# An antibody Fv against a BamA POTRA domain

## The starting interface

The starting design is an antibody Fv modelled against the helical face of a POTRA domain from BamA, the outer membrane protein assembly factor of Neisseria meningitidis serogroup B. All structures and binding outcomes here are predictions, with no experimental measurements behind them.

Target: PTIGSLNITGAKMLQNDAIKKNLESFGLAQSQYFNQATLNQAVAGLKEEYLGRGKLNIQITPKVTKLARNRVDIDITIDEG

Starting design: VH: EVQLVESGGGLVQPGGSLRLSCAASGFSVIRHGIHWVRQAPGKGLEWVGAINAFRGYTNYADSVKGRFTISADTSKNTAYLQMNSLRAEDTAVYYCARGNLLIIYSALKYWGQGTLVTVSS VL: DIQMTQSPSSLSASVGDRVTITCRASQVIDDSLAWYQQKPGKAPKLLIYAADELESGVPSRFSGSGSGTDFTLTISSLQPEDFATYYCQQDYSLPQTFGQGTKVEIK

Structure prediction before any mutation:
Amino acid sequence: PTIGSLNITGAKMLQNDAIKKNLESFGLAQSQYFNQATLNQAVAGLKEEYLGRGKLNIQITPKVTKLARNRVDIDITIDEG
Amino acid sequence: EVQLVESGGGLVQPGGSLRLSCAASGFSVIRHGIHWVRQAPGKGLEWVGAINAFRGYTNYADSVKGRFTISADTSKNTAYLQMNSLRAEDTAVYYCARGNLLIIYSALKYWGQGTLVTVSS
Amino acid sequence: DIQMTQSPSSLSASVGDRVTITCRASQVIDDSLAWYQQKPGKAPKLLIYAADELESGVPSRFSGSGSGTDFTLTISSLQPEDFATYYCQQDYSLPQTFGQGTKVEIK
């Protein structure tokens, strides 16, 4: 499948738009092929960034929604604790 | 805690080679870009290059292209800067630094202590 | 490549002064601009990212402004510990590039 959209919500210490740009460059941009391994590494890297900034109770919840024409939407919800 | 520790600096003759190491802890080098930045004595900062180990991408400043190679060993959580055909103008303190998730659009929040490379006859 | 032109190259000011350092990009870089402080013998320290976002732990007397090509770092009330060299850096594209630096001397 290909990626329809990537949406980031819940960031306060970091900006949602900055996170979105970083994850798109990592491999989660619109029209790229969706790869679960890429999403897993992106979430892990984002968790590492928050942990390095002292957010020990960070929770990052990805949700992948299947759409028509073999596409997916990715919604990432961030709870900084 | 995020830490970066450079090693491998020293004195080398022009035309020689040297490999620097950047040992990382507190994060995985496969998930974060590692940048190399140098500073000649009494001079400003100069970006040297970066690696995105997950995507397998490297990028270099024009001043070092063809002479320097950046690599990573993810099993050792270490990035390397291989410097060949060294010149006097390569004399500098070399820092490794971590950007955010990707090497593009990344401020450099975490820096090592630096390692000195002196290229002199 | 994107050239970053920083001014002034050095300045001297008194404790309590408002200090302004400017940085100009050779092309539009939106808000992809960071500011660093470097003290002698130390690695640079990130102060500001995304042109105007204060890094955690950095005193509120530091602020950044600007977008596009013209950017400013302001120290609202200079303190003795602010003696350092300051660098701007674009992270819009590779190669990333730094300004030449501004040395701030305290009287």

Numbering is sequential along each chain and follows no antibody scheme. Binder residues are labelled heavy-chain or light-chain; all others belong to the target.

The heavy chain supplies most of the interface. CDR-H1 gathers around target E48, CDR-H2 covers F26, and CDR-H3 reaches from N22 to E49 and G52. The light chain adds polar contacts with target Q15 and R53. Each design is built on and compared with the best so far, called the working design.

## CDR-H1, CDR-H2 and accompanying positions

The first design carries heavy-chain F27→P/S28→L. The phenylalanine rests against target E48, and the serine's backbone hydrogen-bonds to it. Relative to the working design, predicted binding deteriorates, and no reliable pose emerges. Losing the aromatic ring or constraining the loop with proline could disturb both contacts.

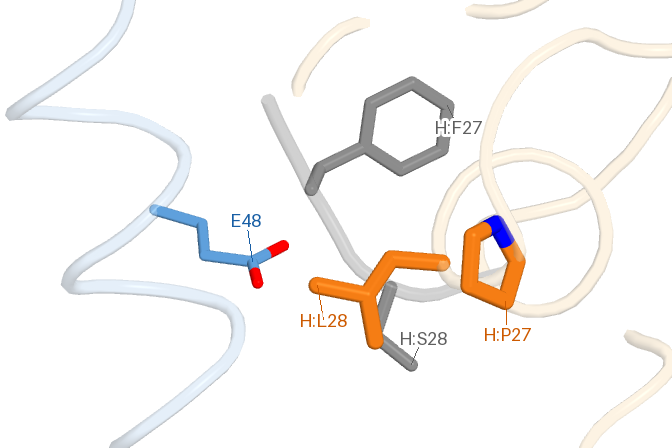
Heavy-chain F27→P/S28→L beside target E48, with old side chains gray, new ones orange and target residues blue. Dashes in these pictures mark polar contacts in a single prediction; the text follows the consensus of the predictions, so the two can differ.

Heavy-chain F27→T with light-chain Y49→D replaces the same ring at target E48 and a framework tyrosine that grazes M13. Judged against the working design, the pair confers diminished predicted binding. Its placement is uncertain, but threonine, like proline, probably cannot supply the ring's packing surface.

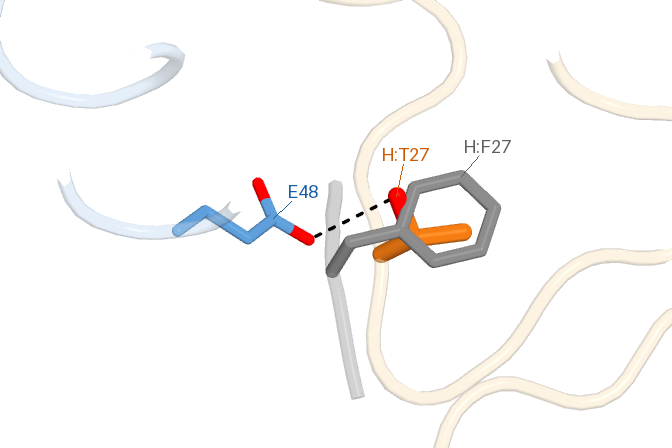
Heavy-chain F27→T beside target E48.

In heavy-chain F54→Q/N100→S, the outgoing phenylalanine packs against target F26, T38 and Q41, while the asparagine only brushes N22, E49 and R53. For this pair, predicted binding is lower, with no dependable pose. Polar glutamine is plausibly a poor partner for the aromatic target F26.

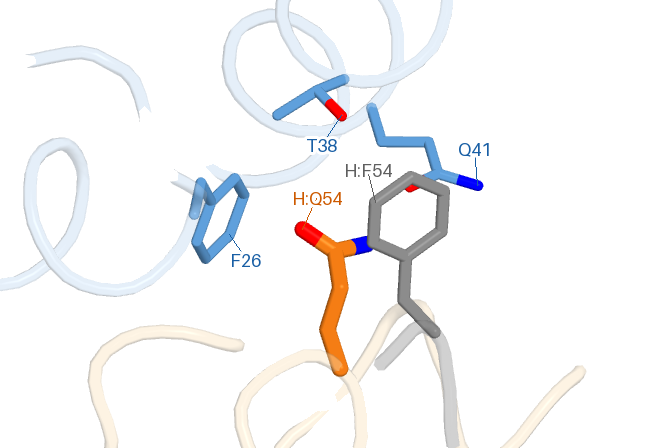
Heavy-chain F54→Q with target F26, T38 and Q41.

Heavy-chain R31→Y/Y105→E removes a tyrosine that skims target N22 and an arginine that lies along Q41, A44 and G45, hydrogen-bonding to Q41 and forming a salt bridge with E48. Predicted affinity is compromised, and the complex is poorly defined. Tyrosine cannot replace the arginine's positive charge, which may account for the loss.

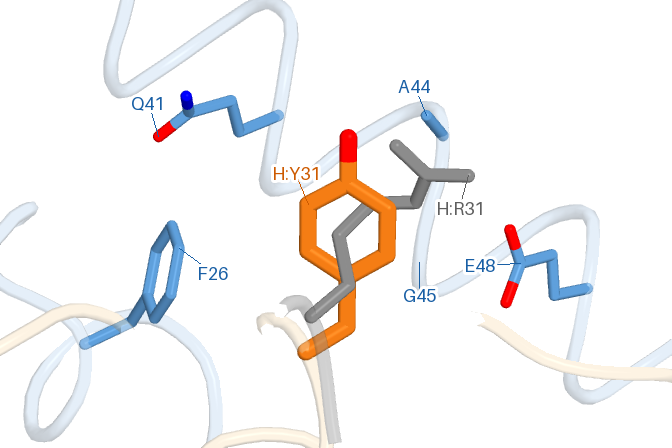
Heavy-chain R31→Y with target F26, Q41, A44, G45 and E48.

Heavy-chain S28→K/Y105→W alters the serine whose backbone bonds to target E48 and the tyrosine near N22. Given these substitutions, predicted binding drops, and the model cannot place the Fv reliably. The old contacts offer no clear explanation, since lysine retains the backbone group and the tyrosine's contact is marginal.

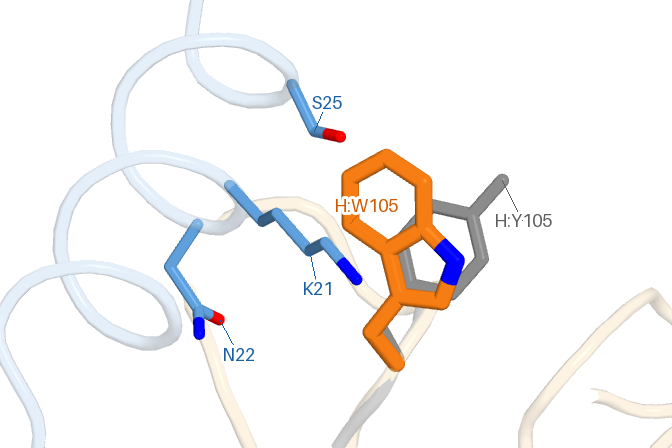
Heavy-chain Y105→W, overlaid on the earlier pose, with target K21, N22 and S25.

## CDR-H3 and the CDR-H2 patch

Heavy-chain L101→W with light-chain E53→T replaces a leucine lying against target N22, G45 and L46, and a glutamate hydrogen-bonded to Q15. The pair is predicted to harm binding and yields no trustworthy pose. Tryptophan may be too large for this space between the helices, although the hydrogen bond may also matter.

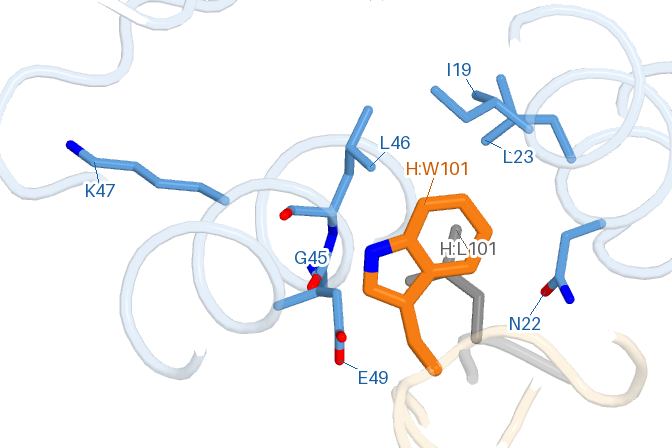
Heavy-chain L101→W among target I19, N22, L23, G45, L46, K47 and E49.

Heavy-chain F54→R/L101→Y changes the ring on target F26, T38 and Q41 together with the leucine on N22, G45 and L46. Relative to the working design, predicted binding deteriorates, leaving the pose unresolved. A charge on the F26 patch and another bulky ring between the helices are both possible causes.

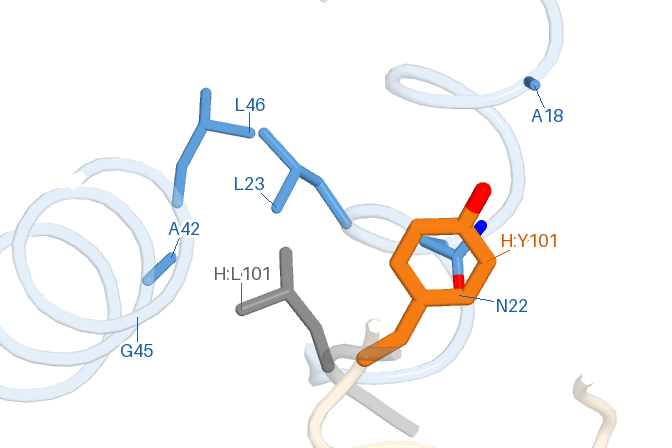
Heavy-chain L101→Y, overlaid on the earlier pose, with target A18, N22, L23, A42, G45 and L46.

Heavy-chain F54→Q with light-chain Y49→L again replaces the ring on target F26, T38 and Q41, now alongside the tyrosine near M13. This combination confers diminished predicted binding and no settled pose. Every design lacking heavy-chain F54 fares worse, suggesting that the ring matters, though none isolates it.

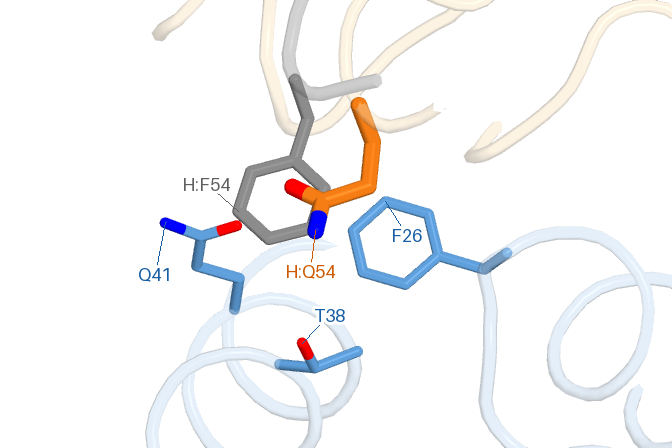
Heavy-chain F54→Q beside target F26, T38 and Q41.

Heavy-chain I30→L/L101→G exchanges an isoleucine at the fringe of target Q41 and removes the side chain against N22, G45 and L46. For this pair, predicted binding is higher, and it becomes the working design.

The new leucine still only grazes target Q41, and the glycine lightly meets N22 and E49. Elsewhere, heavy-chain R31 and R55 gain packing on target F26, and heavy-chain N52 hydrogen-bonds to the S25 backbone, while light-chain E53 loses its bond to Q15. Removing bulk probably lets the loops seat better, consistent with the tryptophan and tyrosine results, though heavy-chain L30 may contribute.

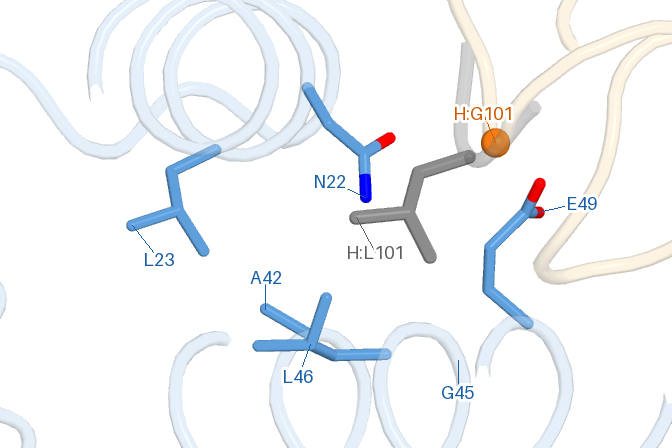
Heavy-chain L101→G with target N22, L23, A42, G45, L46 and E49.

## Polar contacts and the CDR-H3 tip

Heavy-chain R31→N/N52→K replaces the arginine spanning target F26, Q41, A44, G45 and E48, and the asparagine bonded to the S25 backbone. Predicted affinity is severely compromised, and no credible pose remains. Asparagine lacks arginine's reach and charge, and lysine may be too long to preserve the backbone bond.

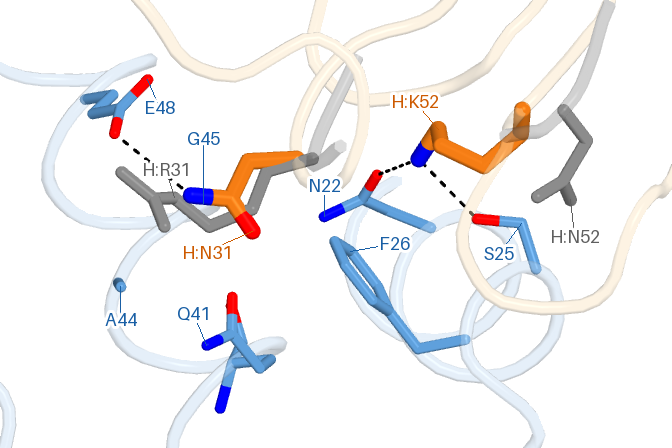
Heavy-chain R31→N/N52→K with target N22, S25, F26, Q41, A44, G45 and E48.

Next is heavy-chain L102→P/I103→L. The original leucine covers target S25 and F26 and hydrogen-bonds through its backbone to N22; the isoleucine packs against K21 and N22. Predicted binding drops sharply, and the placement is uncertain. Proline has no backbone NH to donate and may also distort the loop.

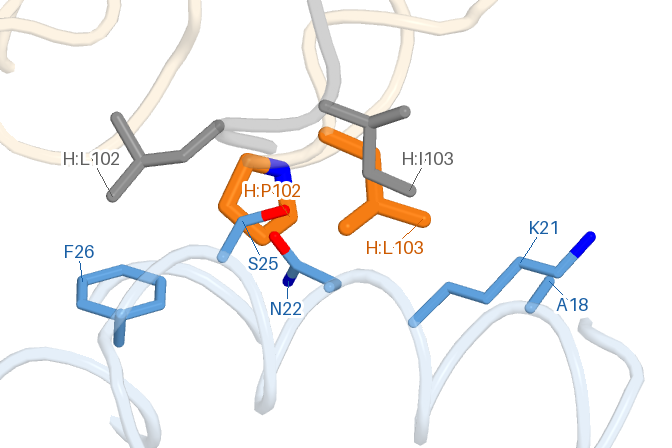
Heavy-chain L102→P/I103→L, overlaid on the earlier pose, with target A18, K21, N22, S25 and F26.

Heavy-chain S28→N/R98→M changes a serine now only brushing target E48 and an arginine salt-bridged to E49. The pair is predicted to be very harmful to binding and gives no dependable pose. Neutral methionine cannot form that salt bridge, the likelier source of the loss.

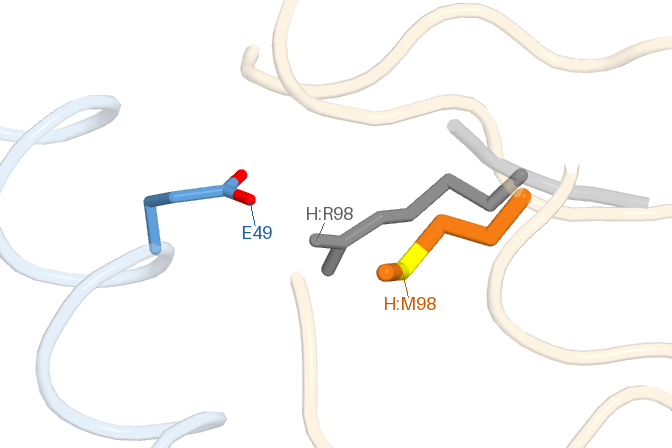
Heavy-chain R98→M, overlaid on the earlier pose, beside target E49.

Heavy-chain R55→K/Y105→R replaces an arginine resting on target F26 and a tyrosine that now has no persistent target contact. Relative to the working design, predicted binding improves, and both substitutions are carried forward. The lysine only skims target S25, F26 and G27, and the new arginine finds no lasting partner, so the contacts do not explain the gain.

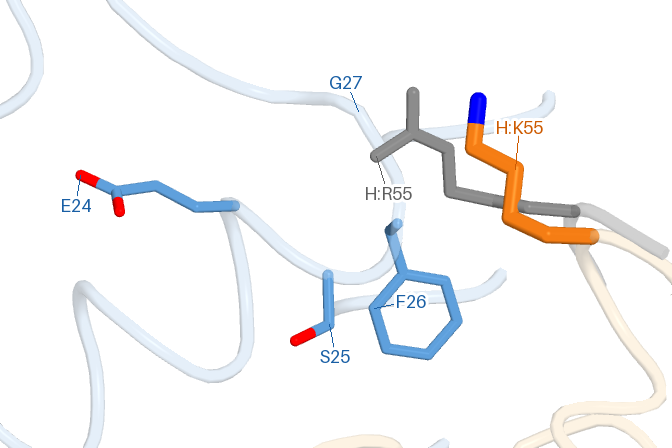
Heavy-chain R55→K with target E24, S25, F26 and G27.

Heavy-chain S28→T/L102→P alters residues whose backbones bond to target E48 and N22, respectively; the leucine also covers S25 and F26. Judged against the working design, the pair confers greatly diminished predicted binding.

Threonine still hydrogen-bonds to target E48, proline retains the packing on S25 and F26, and heavy-chain I103 gains contact with S25. However, the bond to target N22 disappears, as does a backbone bond from heavy-chain G101 to E49. Both proline results suggest that packing cannot compensate for disrupting this loop's backbone bonds.

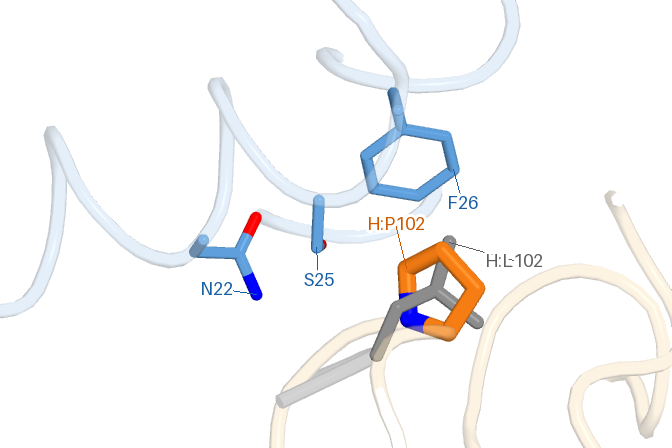
Heavy-chain L102→P with target N22, S25 and F26.

## The rim and the base of CDR-H3

Heavy-chain G26→I with light-chain E53→Y replaces residues in glancing contact with target E48 and Q15, respectively. For this pair, predicted binding is much lower. The isoleucine meets target L51 and G52 and the tyrosine meets D17 and K21, but the pose shifts. Heavy-chain R31 and H32 lose their packing on target G45, and the histidine also loses its packing on E48. The added rim contacts apparently come at the expense of central ones.

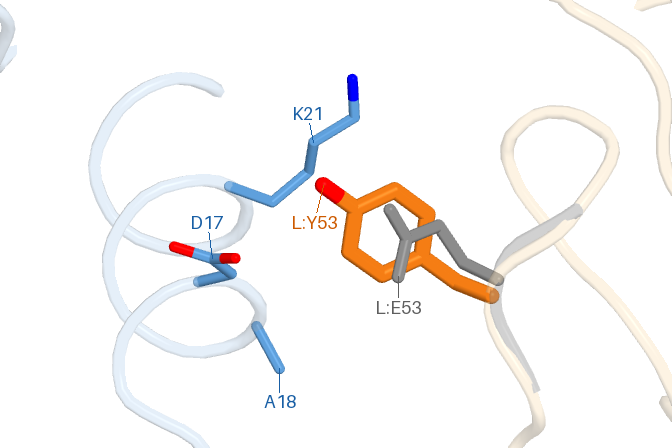
Light-chain E53→Y with target D17, A18 and K21, the earlier binder overlaid on the new pose.

Heavy-chain N100→F with light-chain Y92→D replaces an asparagine loosely adjoining target A18, N22 and E49, and a tyrosine with no stable target contact. Predicted affinity is greatly improved, and this becomes the working design. The phenylalanine packs against target L14, A18, I19, N22 and E49, while the aspartate makes no lasting contact. Filling this partly hydrophobic hollow is the likely explanation, although the ring is not tested alone.

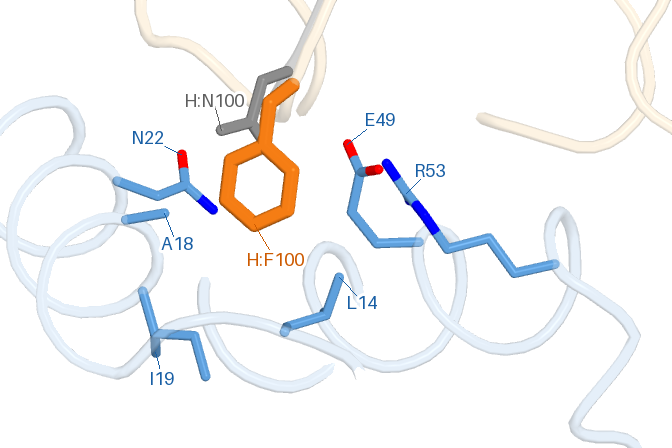
Heavy-chain N100→F among target L14, A18, I19, N22, E49 and R53.

Heavy-chain L30→A/G99→L changes residues that lightly contact target Q41 and E49, respectively. Given these substitutions, predicted binding drops steeply, with no reliable pose. Such faint contacts do not explain the loss, though leucine might crowd the base of CDR-H3.

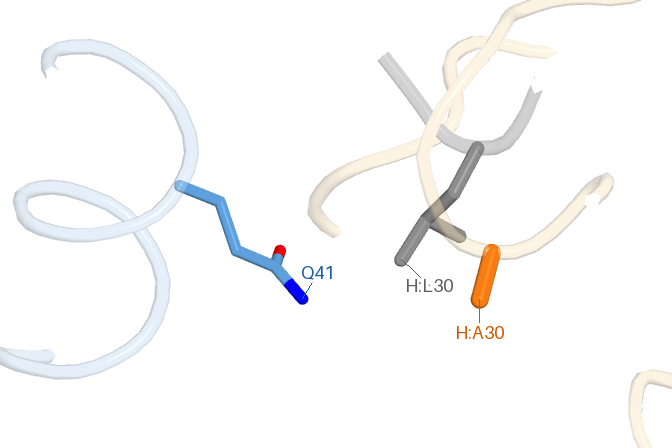
Heavy-chain L30→A beside target Q41.

## The assembled interface

The best design overall carries heavy-chain I30→L/R55→K/N100→F/L101→G/Y105→R and light-chain Y92→D. It is predicted to bind far better than the starting design, with a confidently modelled interface.

Final design: VH: EVQLVESGGGLVQPGGSLRLSCAASGFSVLRHGIHWVRQAPGKGLEWVGAINAFKGYTNYADSVKGRFTISADTSKNTAYLQMNSLRAEDTAVYYCARGFGLIIRSALKYWGQGTLVTVSS VL: DIQMTQSPSSLSASVGDRVTITCRASQVIDDSLAWYQQKPGKAPKLLIYAADELESGVPSRFSGSGSGTDFTLTISSLQPEDFATYYCQQDDSLPQTFGQGTKVEIK

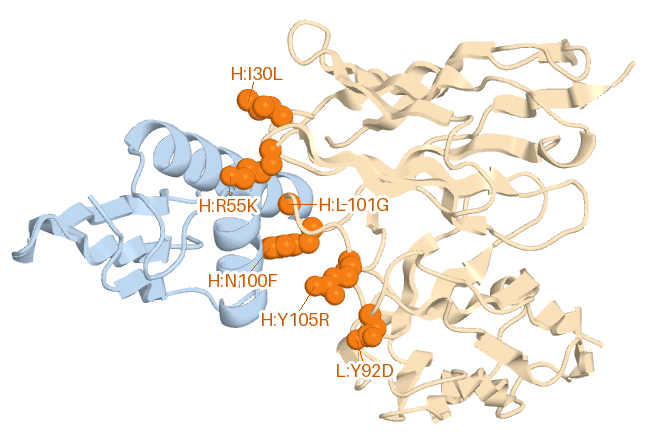
The final complex, with the target pale blue, the binder pale orange and side chains that differ from the start as orange spheres.

The predictions favor positive and polar side chains facing the target's acidic pair: heavy-chain R31 bridging to E48, heavy-chain R98 to E49, and heavy-chain H32 hydrogen-bonding to both. Heavy-chain N52 and Y110 add bonds to the target backbone at S25 and G52.

They also favor aromatic rings at heavy-chain F27 against target E48, heavy-chain F54 on the F26 patch, and heavy-chain F100 in the hollow by L14, A18 and I19. The CDR-H3 tip fares best with glycine at heavy-chain 101, followed by aliphatic heavy-chain L102 and I103, with backbone bonds to target E49 and N22 intact.

The predictions disfavor large side chains at heavy-chain 101, proline at heavy-chain 102, loss of either salt-bridging arginine, and added rim bulk that shifts the pose. Because every substitution is tested in a pair, these preferences for individual positions remain inferences.